How do you grip a surface that is partly greasy and partly polar? Our site offers hydrophobic side chains on its helices and backbone groups along a strand, and a partner must cover the former without leaving the latter short of hydrogen bonds. The target is TusB, a sulfurtransferase complex subunit from Simiduia, and the binder is an 81-residue helical miniprotein. All the structures and binding outcomes here are computed predictions, not experimental measurements.

Here is the target: MTTLHIVSKSLANADVQIALVTAQKKDAIVLIGDAVYALFDKSTIETKAKIFALSPDLNARGLDISTDTIQTIVELVDYAGFVKLTESHHPIVSWY

And the starting binder: SRIRREIRWYKSSLAAYQHLLEYMAAGLEANPDSPEYPAEKAAYDAAKRLVKRIKRRIRRRLRRLRRLDRGEDGGDDDDDD

Predicted complex (target, then binder):
């Protein structure tokens, strides 16, 4: 089972933190909306799962991580890549 | 049973896609002139197609489950598709 977690609320939320901690290496987390601000507070990002962030949502907020070390643990995806993530994982769970 | 478990998984994914559609619709409405609009619209339309596919998978599994619960034979080719 390869779960995709779509997160649009704060990663400090207890339920989101439980999901991050229990997620497996083959699972994925995609940060959308205001959750992309978590890229600037690495203490909330502890997980075995691969972390993605929706680059249009970073761009809409004027956020740039091109010179930030967070790039070593997060992969940016555009809208097409986001849809591919939703197609390649099952089930999908949203945190809004 | 495996069929019931699959139905639960598809229902969870359906709820997530419905939330995603609401999120994308709000973004499209708020920023109609965005350079990202065509890509977001294409993603929205793709997500709508995925929702239709998931609903169909749930419906087929519910029909099969009802037949099994009634003790009907395993004739899975009754106009299910």
């Amino acid at each position: 089972m390869t779960t995709l977690h779509i997160v649009s609320k704060s990663l400090a939320n207890a339920d989101v933190q439980i999901a991050l901690v229990t997620a497996q290496k083959k699972d994925a987390i995609v940060l959308i909306g205001d959750a992309v601000y978590a890229l600037f507070d690495k203490s909330t990002i502890e997980t075995k799962a691969k972390i993605f962030a929706l680059s249009p949502d970073l761009n809409a907020r004027g956020l740039d991580i091109s010179t930030d070390t967070i790039q070593t643990i997060v992969e940016l995806v555009d809208y097409a890549g986001f849809v591919k993530l939703t197609e390649s994982h099952h089930p999908i769970v949203s945190w809004y | 049973s495996r069929i019931r478990r699959e139905i639960r998984w598809y229902k969870s994914s359906l709820a997530a896609y419905q939330h995603l559609l609401e999120y994308m619709a709000a973004g499209l409405e708020a920023n109609p002139d965005s350079p990202e609009y065509p890509a977001e619209k294409a993603a929205y339309d793709a997500a709508k197609r995925l929702v239709k596919r998931i609903k169909r998978r749930i419906r087929r599994r519910l029909r099969r489950l009802r037949r099994l619960d009634r003790g009907e034979d395993g004739g899975d080719d009754d106009d299910d598709d």

Each variant carries swaps in the binder and is compared with the template, the best design so far.

## Variant 1: positions 20 and 50

We begin with L20→F/L50→F. L20, on binder helix 1, rests against target F82, and L50, on helix 2, against target E87. The calculation disfavors the pair.

The rings reach further, F20 to target I32 and F50 to target T86. But binder Y17 loses its hydrogen bond to the T86 backbone and its packing on target I92, while binder H19 loses its bond to target S94. The added bulk may gain contact at the expense of polar alignment.

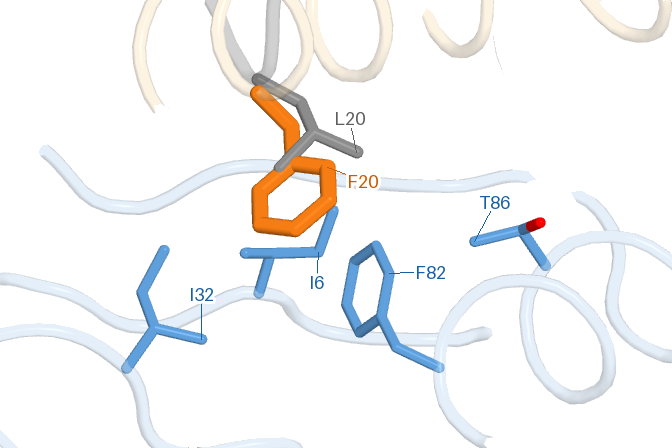
L20→F among target I6, I32, F82 and T86, with the old side chain gray, the new one orange and the target's residues blue. Dashes in these pictures mark polar contacts in a single prediction; the text goes by what most predictions agree on, which may be fewer bonds.

## Variant 2: positions 16 and 50

In A16→S/L50→V, we change an alanine that sits against target strand residues I92 and V93, and the leucine beside target E87. The modelled interface deteriorates sharply.

No reliable binding arrangement emerges. Serine may put a hydroxyl where a nonpolar surface fits better, or valine, shorter and less comfortable in a helix, may be responsible.

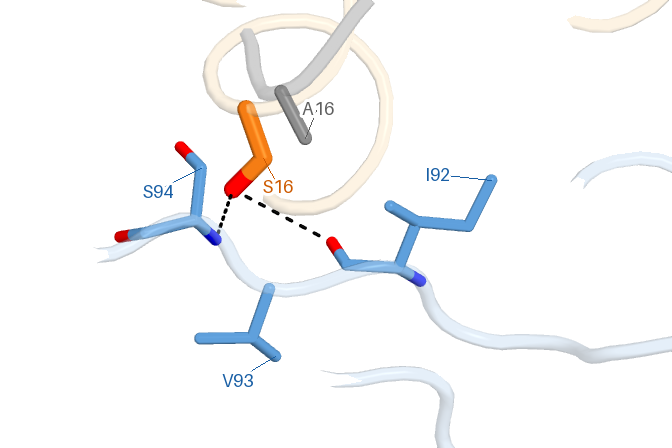
A16→S beside target I92, V93 and S94.

## Variant 3: positions 17 and 19

Now consider Y17→I/H19→Y. Y17 hydrogen-bonds to the side chain and backbone of target T86 and lies against T86 and I92. H19 bonds to target S94 and touches Y96. This variant is strongly disfavored by the calculation.

Its placement is uncertain, so we can only infer why. Isoleucine has no hydroxyl to offer, and tyrosine holds its polar group further out than histidine does.

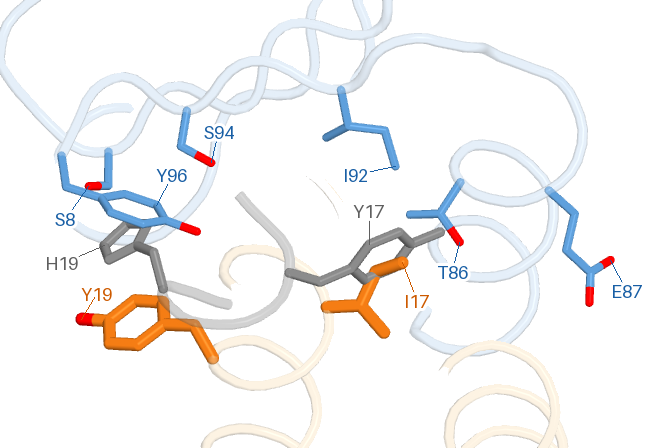
Y17→I/H19→Y with target T86, I92, S94 and Y96.

## Variant 4: positions 19 and 40

H19→N/E40→D alters the histidine bonded to target S94 and a helix 2 glutamate that both touches and hydrogen-bonds to target Y79. The calculation goes heavily against it.

The model cannot settle on a complex. Both replacements remain polar but are shorter, so they may fall short of their partners.

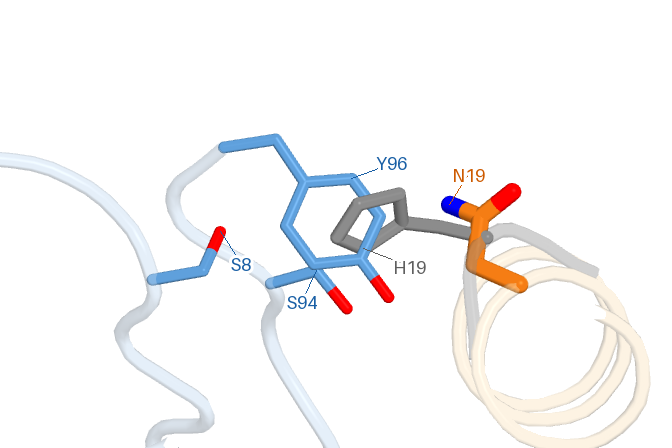
H19→N near target S8, S94 and Y96.

## Variant 5: positions 9 and 12

Take W9→D/S12→A, both on helix 1. W9 leans on target M1 and H90, while S12 only grazes target I92 and V93. The modelled interface improves.

D9 now contacts target P91, and A12 just brushes I92. A small charged group may suit this loop better than a bulky indole, though the contacts do not establish which swap helps. Both are carried into the new template.

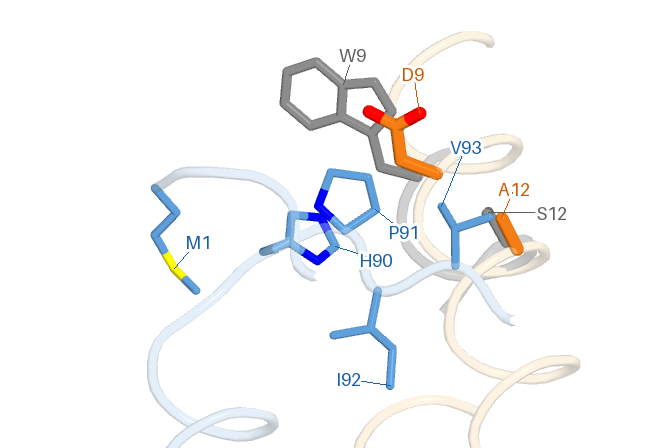
W9→D/S12→A with target M1, H90, P91, I92 and V93.

## Variant 6: positions 20 and 43

With L20→K/A43→M, we replace the leucine against target F82 and a helix 2 alanine against target Y79. The result is strongly disfavored by the calculation.

No dependable docking is found. Lysine would bring charge to a hydrophobic patch, and methionine needs room that alanine did not; either could be costly.

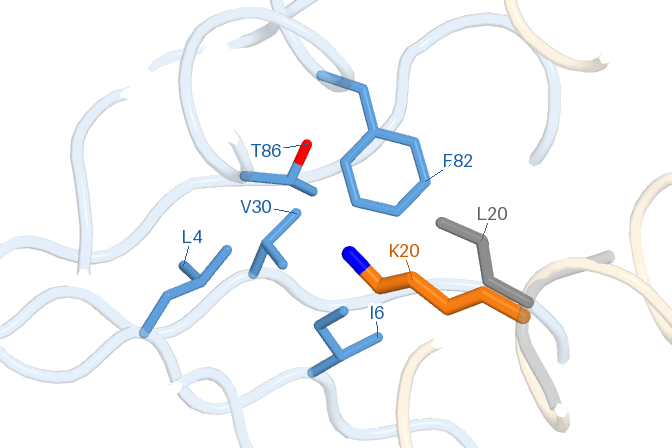
L20→K, laid onto the earlier design's pose, among target L4, I6, V30, F82 and T86.

## Variant 7: positions 13 and 43

S13→L/A43→F changes a serine hydrogen-bonded to the backbone of target I92, together with the alanine beside target Y79. Here the modelled interface deteriorates badly.

The binder has no well-defined position. Leucine's side chain cannot make serine's bond, and both replacements may be too large where the proteins approach closely.

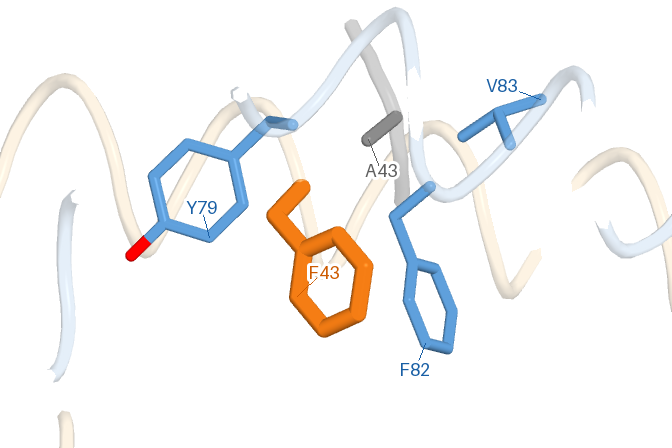
A43→F beside target Y79, F82 and V83.

## Variant 8: positions 9 and 10

In D9→Q/Y10→D, the outgoing residues touch a target loop, D9 at P91 and Y10 at H90. The calculation disfavors this by a wide margin.

D10 forms a hydrogen bond to H90, but Q9 merely skims target M1, H90 and P91. The new bond apparently cannot repay the lost packing.

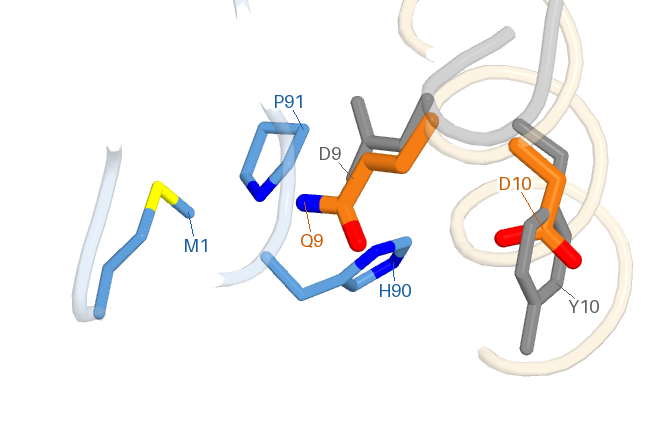
D9→Q/Y10→D with target M1, H90 and P91.

## Variant 9: positions 19 and 40

H19→N/E40→N revisits the residues that hydrogen-bond to target S94 and Y79, respectively. We get a large deterioration in the modelled interface.

N19 still touches target Y96 and N40 still touches Y79, but both bonds are gone. On helix 2, binder E36 also leaves target P56 and binder A39 leaves Y79. Despite some new packing elsewhere, this supports the idea that polar groups need the right reach.

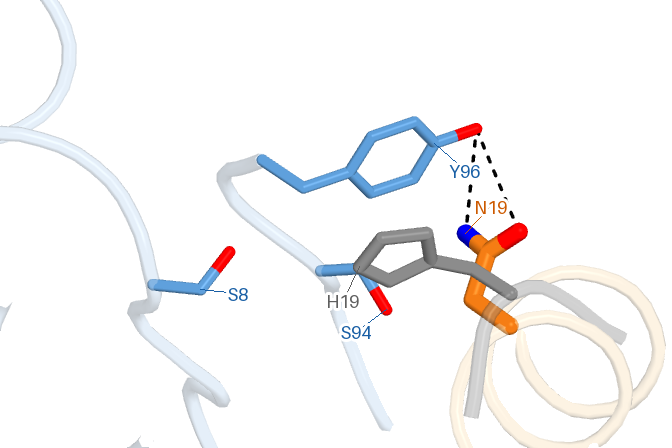
H19→N alongside target S8, S94 and Y96.

## Variant 10: positions 36 and 40

E36→S/E40→D shortens two helix 2 glutamates, one resting on target P56, the other bonded to target Y79. The pair is heavily disfavored by the calculation.

S36 makes no lasting contact, and D40 touches Y79 without the hydrogen bond. Aspartate keeps the charge, so length seems to matter, although the loss at position 36 may contribute too.

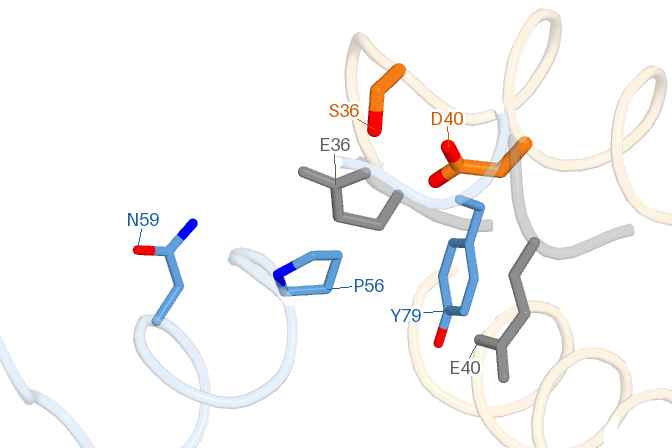
E36→S/E40→D near target P56, N59 and Y79.

## Variant 11: positions 16 and 40

Consider A16→F/E40→F. In this template A16 nestles against target I92, V93 and S94, and E40 bonds to target Y79. The modelled interface deteriorates severely.

The prediction yields no trustworthy complex. A ring probably overfills the alanine's space, and phenylalanine cannot replace glutamate's hydrogen bond.

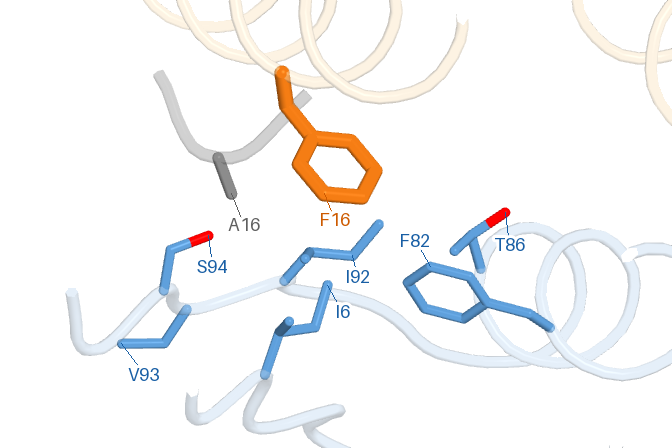
A16→F among target I6, F82, T86, I92, V93 and S94.

## Variant 12: positions 13 and 19

S13→F/H19→F replaces residues bonded to the target strand, S13 at the I92 backbone and H19 at S94. The calculation strongly disfavors the change.

Where the binder sits is unresolved. Neither ring has a polar group, so the strand would plausibly be covered without its bonds being satisfied.

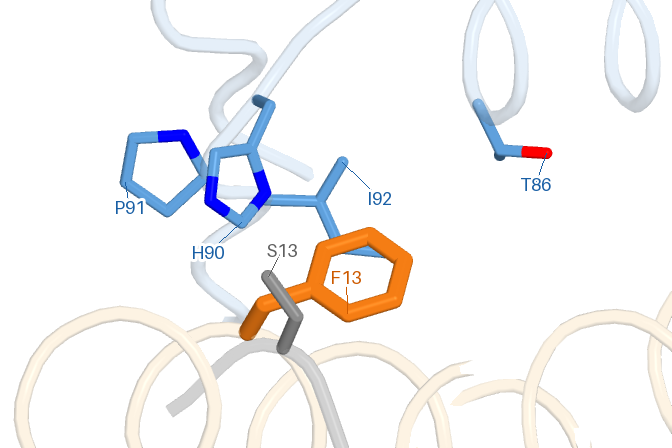
S13→F, laid onto the earlier design's pose, with target T86, H90, P91 and I92.

## Variant 13: positions 36 and 39

E36→W/A39→V enlarges the glutamate on target P56 and the alanine on target Y79. Again the modelled interface deteriorates greatly.

No convincing arrangement results. Tryptophan can stack well on proline, but here it, or the branched valine, may crowd helix 2 away from the target.

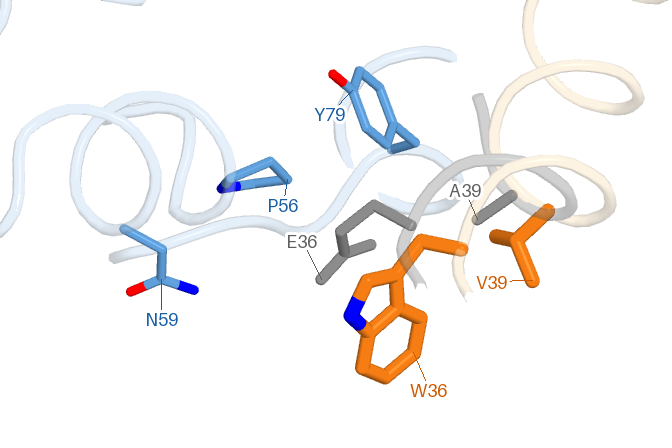
E36→W/A39→V, laid onto the earlier design's pose, near target P56, N59 and Y79.

## Variant 14: positions 16 and 19

In A16→L/H19→Q, we alter the alanine against the target strand and the histidine that meets target S94 and Y96. This is strongly disfavored by the calculation.

The docking is again uncertain. Leucine may be too big, and glutamine, though able to hydrogen-bond, lacks histidine's ring and its fixed geometry.

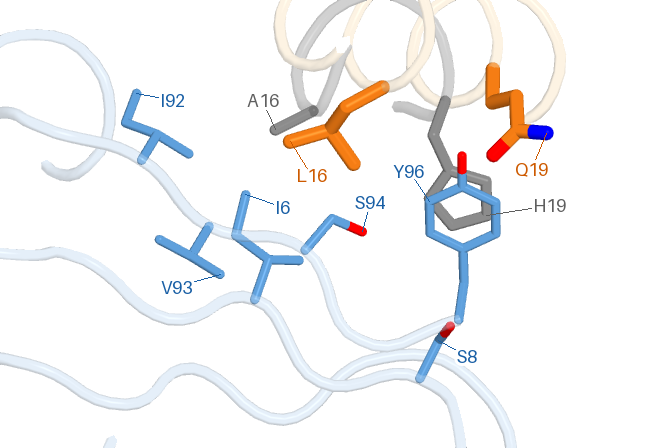
A16→L/H19→Q with target I92, V93, S94 and Y96.

## Variant 15: positions 23 and 40

Now take Y23→R/E40→Q. Y23, on helix 1, lies on target I32 and G33 and hydrogen-bonds to the G33 backbone and to target D57. E40 bonds to target Y79. The modelled interface deteriorates steeply.

The model finds no secure placement. Arginine could in principle pair with D57, but it is longer and more flexible than tyrosine. Glutamine keeps glutamate's length, yet is a weaker hydrogen-bond acceptor.

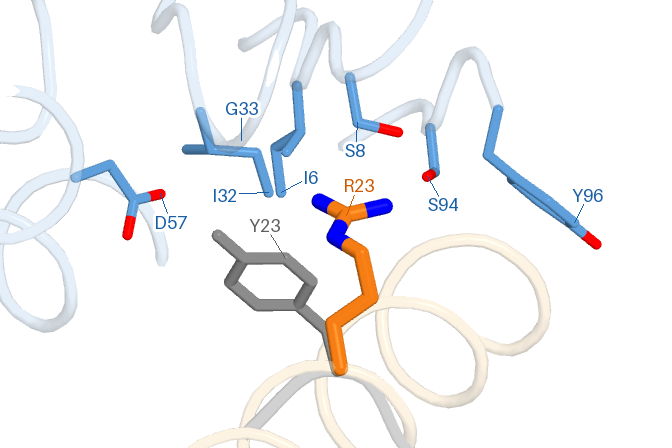
Y23→R, laid onto the earlier design's pose, with target I32, G33, D57 and Y96.

## Variant 16: positions 12 and 27

A12→S/G27→D changes two helix 1 residues: A12 scarcely reaches target I92, and G27 has no regular contact with the target. The calculation strongly favors this variant.

S12 hydrogen-bonds to the I92 backbone, alongside binder S13, while D27 only grazes target Y79. The new bond is a plausible reason, but the starting design had S12 without it, so context seems to matter. Replacing glycine might also steady the helix. We cannot divide the credit, and both swaps enter the template.

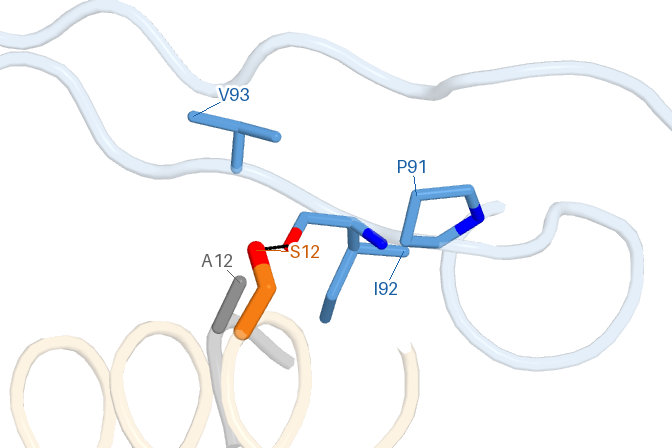
A12→S beside target P91, I92 and V93.

## What the site asks for

Variant 16 is the best design overall, strongly favored over the start by the calculation and with a confidently predicted interface. With S12 restored, the net change is just W9→D/G27→D.

Its sequence is: SRIRREIRDYKSSLAAYQHLLEYMAADLEANPDSPEYPAEKAAYDAAKRLVKRIKRRIRRRLRRLRRLDRGEDGGDDDDDD

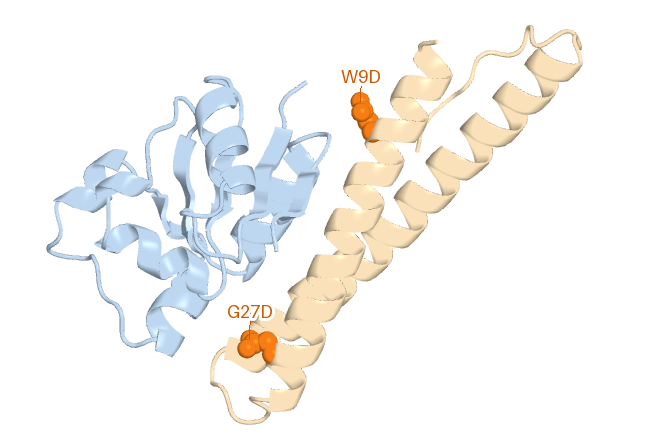
The whole final complex, target pale blue and binder pale orange, with side chains that differ from the start as orange spheres.

Because the swaps came in pairs, preferences at individual positions remain inferences. Along the target strand, the predictions favor small hydroxyls at binder positions 12 and 13 for the I92 backbone, alanine at 16, and histidine at 19 for target S94 and Y96. They favor binder Y17 against target T86, and Y23 against target I32, G33 and D57, each combining a ring with hydrogen bonding.

In the models, leucine suits binder position 20, against target F82, and position 50, against target E87. Target Y79 appears best served by a full-length glutamate at binder position 40, with alanines at 39 and 43, while binder E36 covers target P56. At the margins, the favored design has D9 and Y10 on the target's H90 and P91 loop, and aspartate in place of glycine at 27.

The predictions argue against adding bulk at the close-fitting positions, putting charge against target F82, and shortening or removing the side chains that make hydrogen bonds.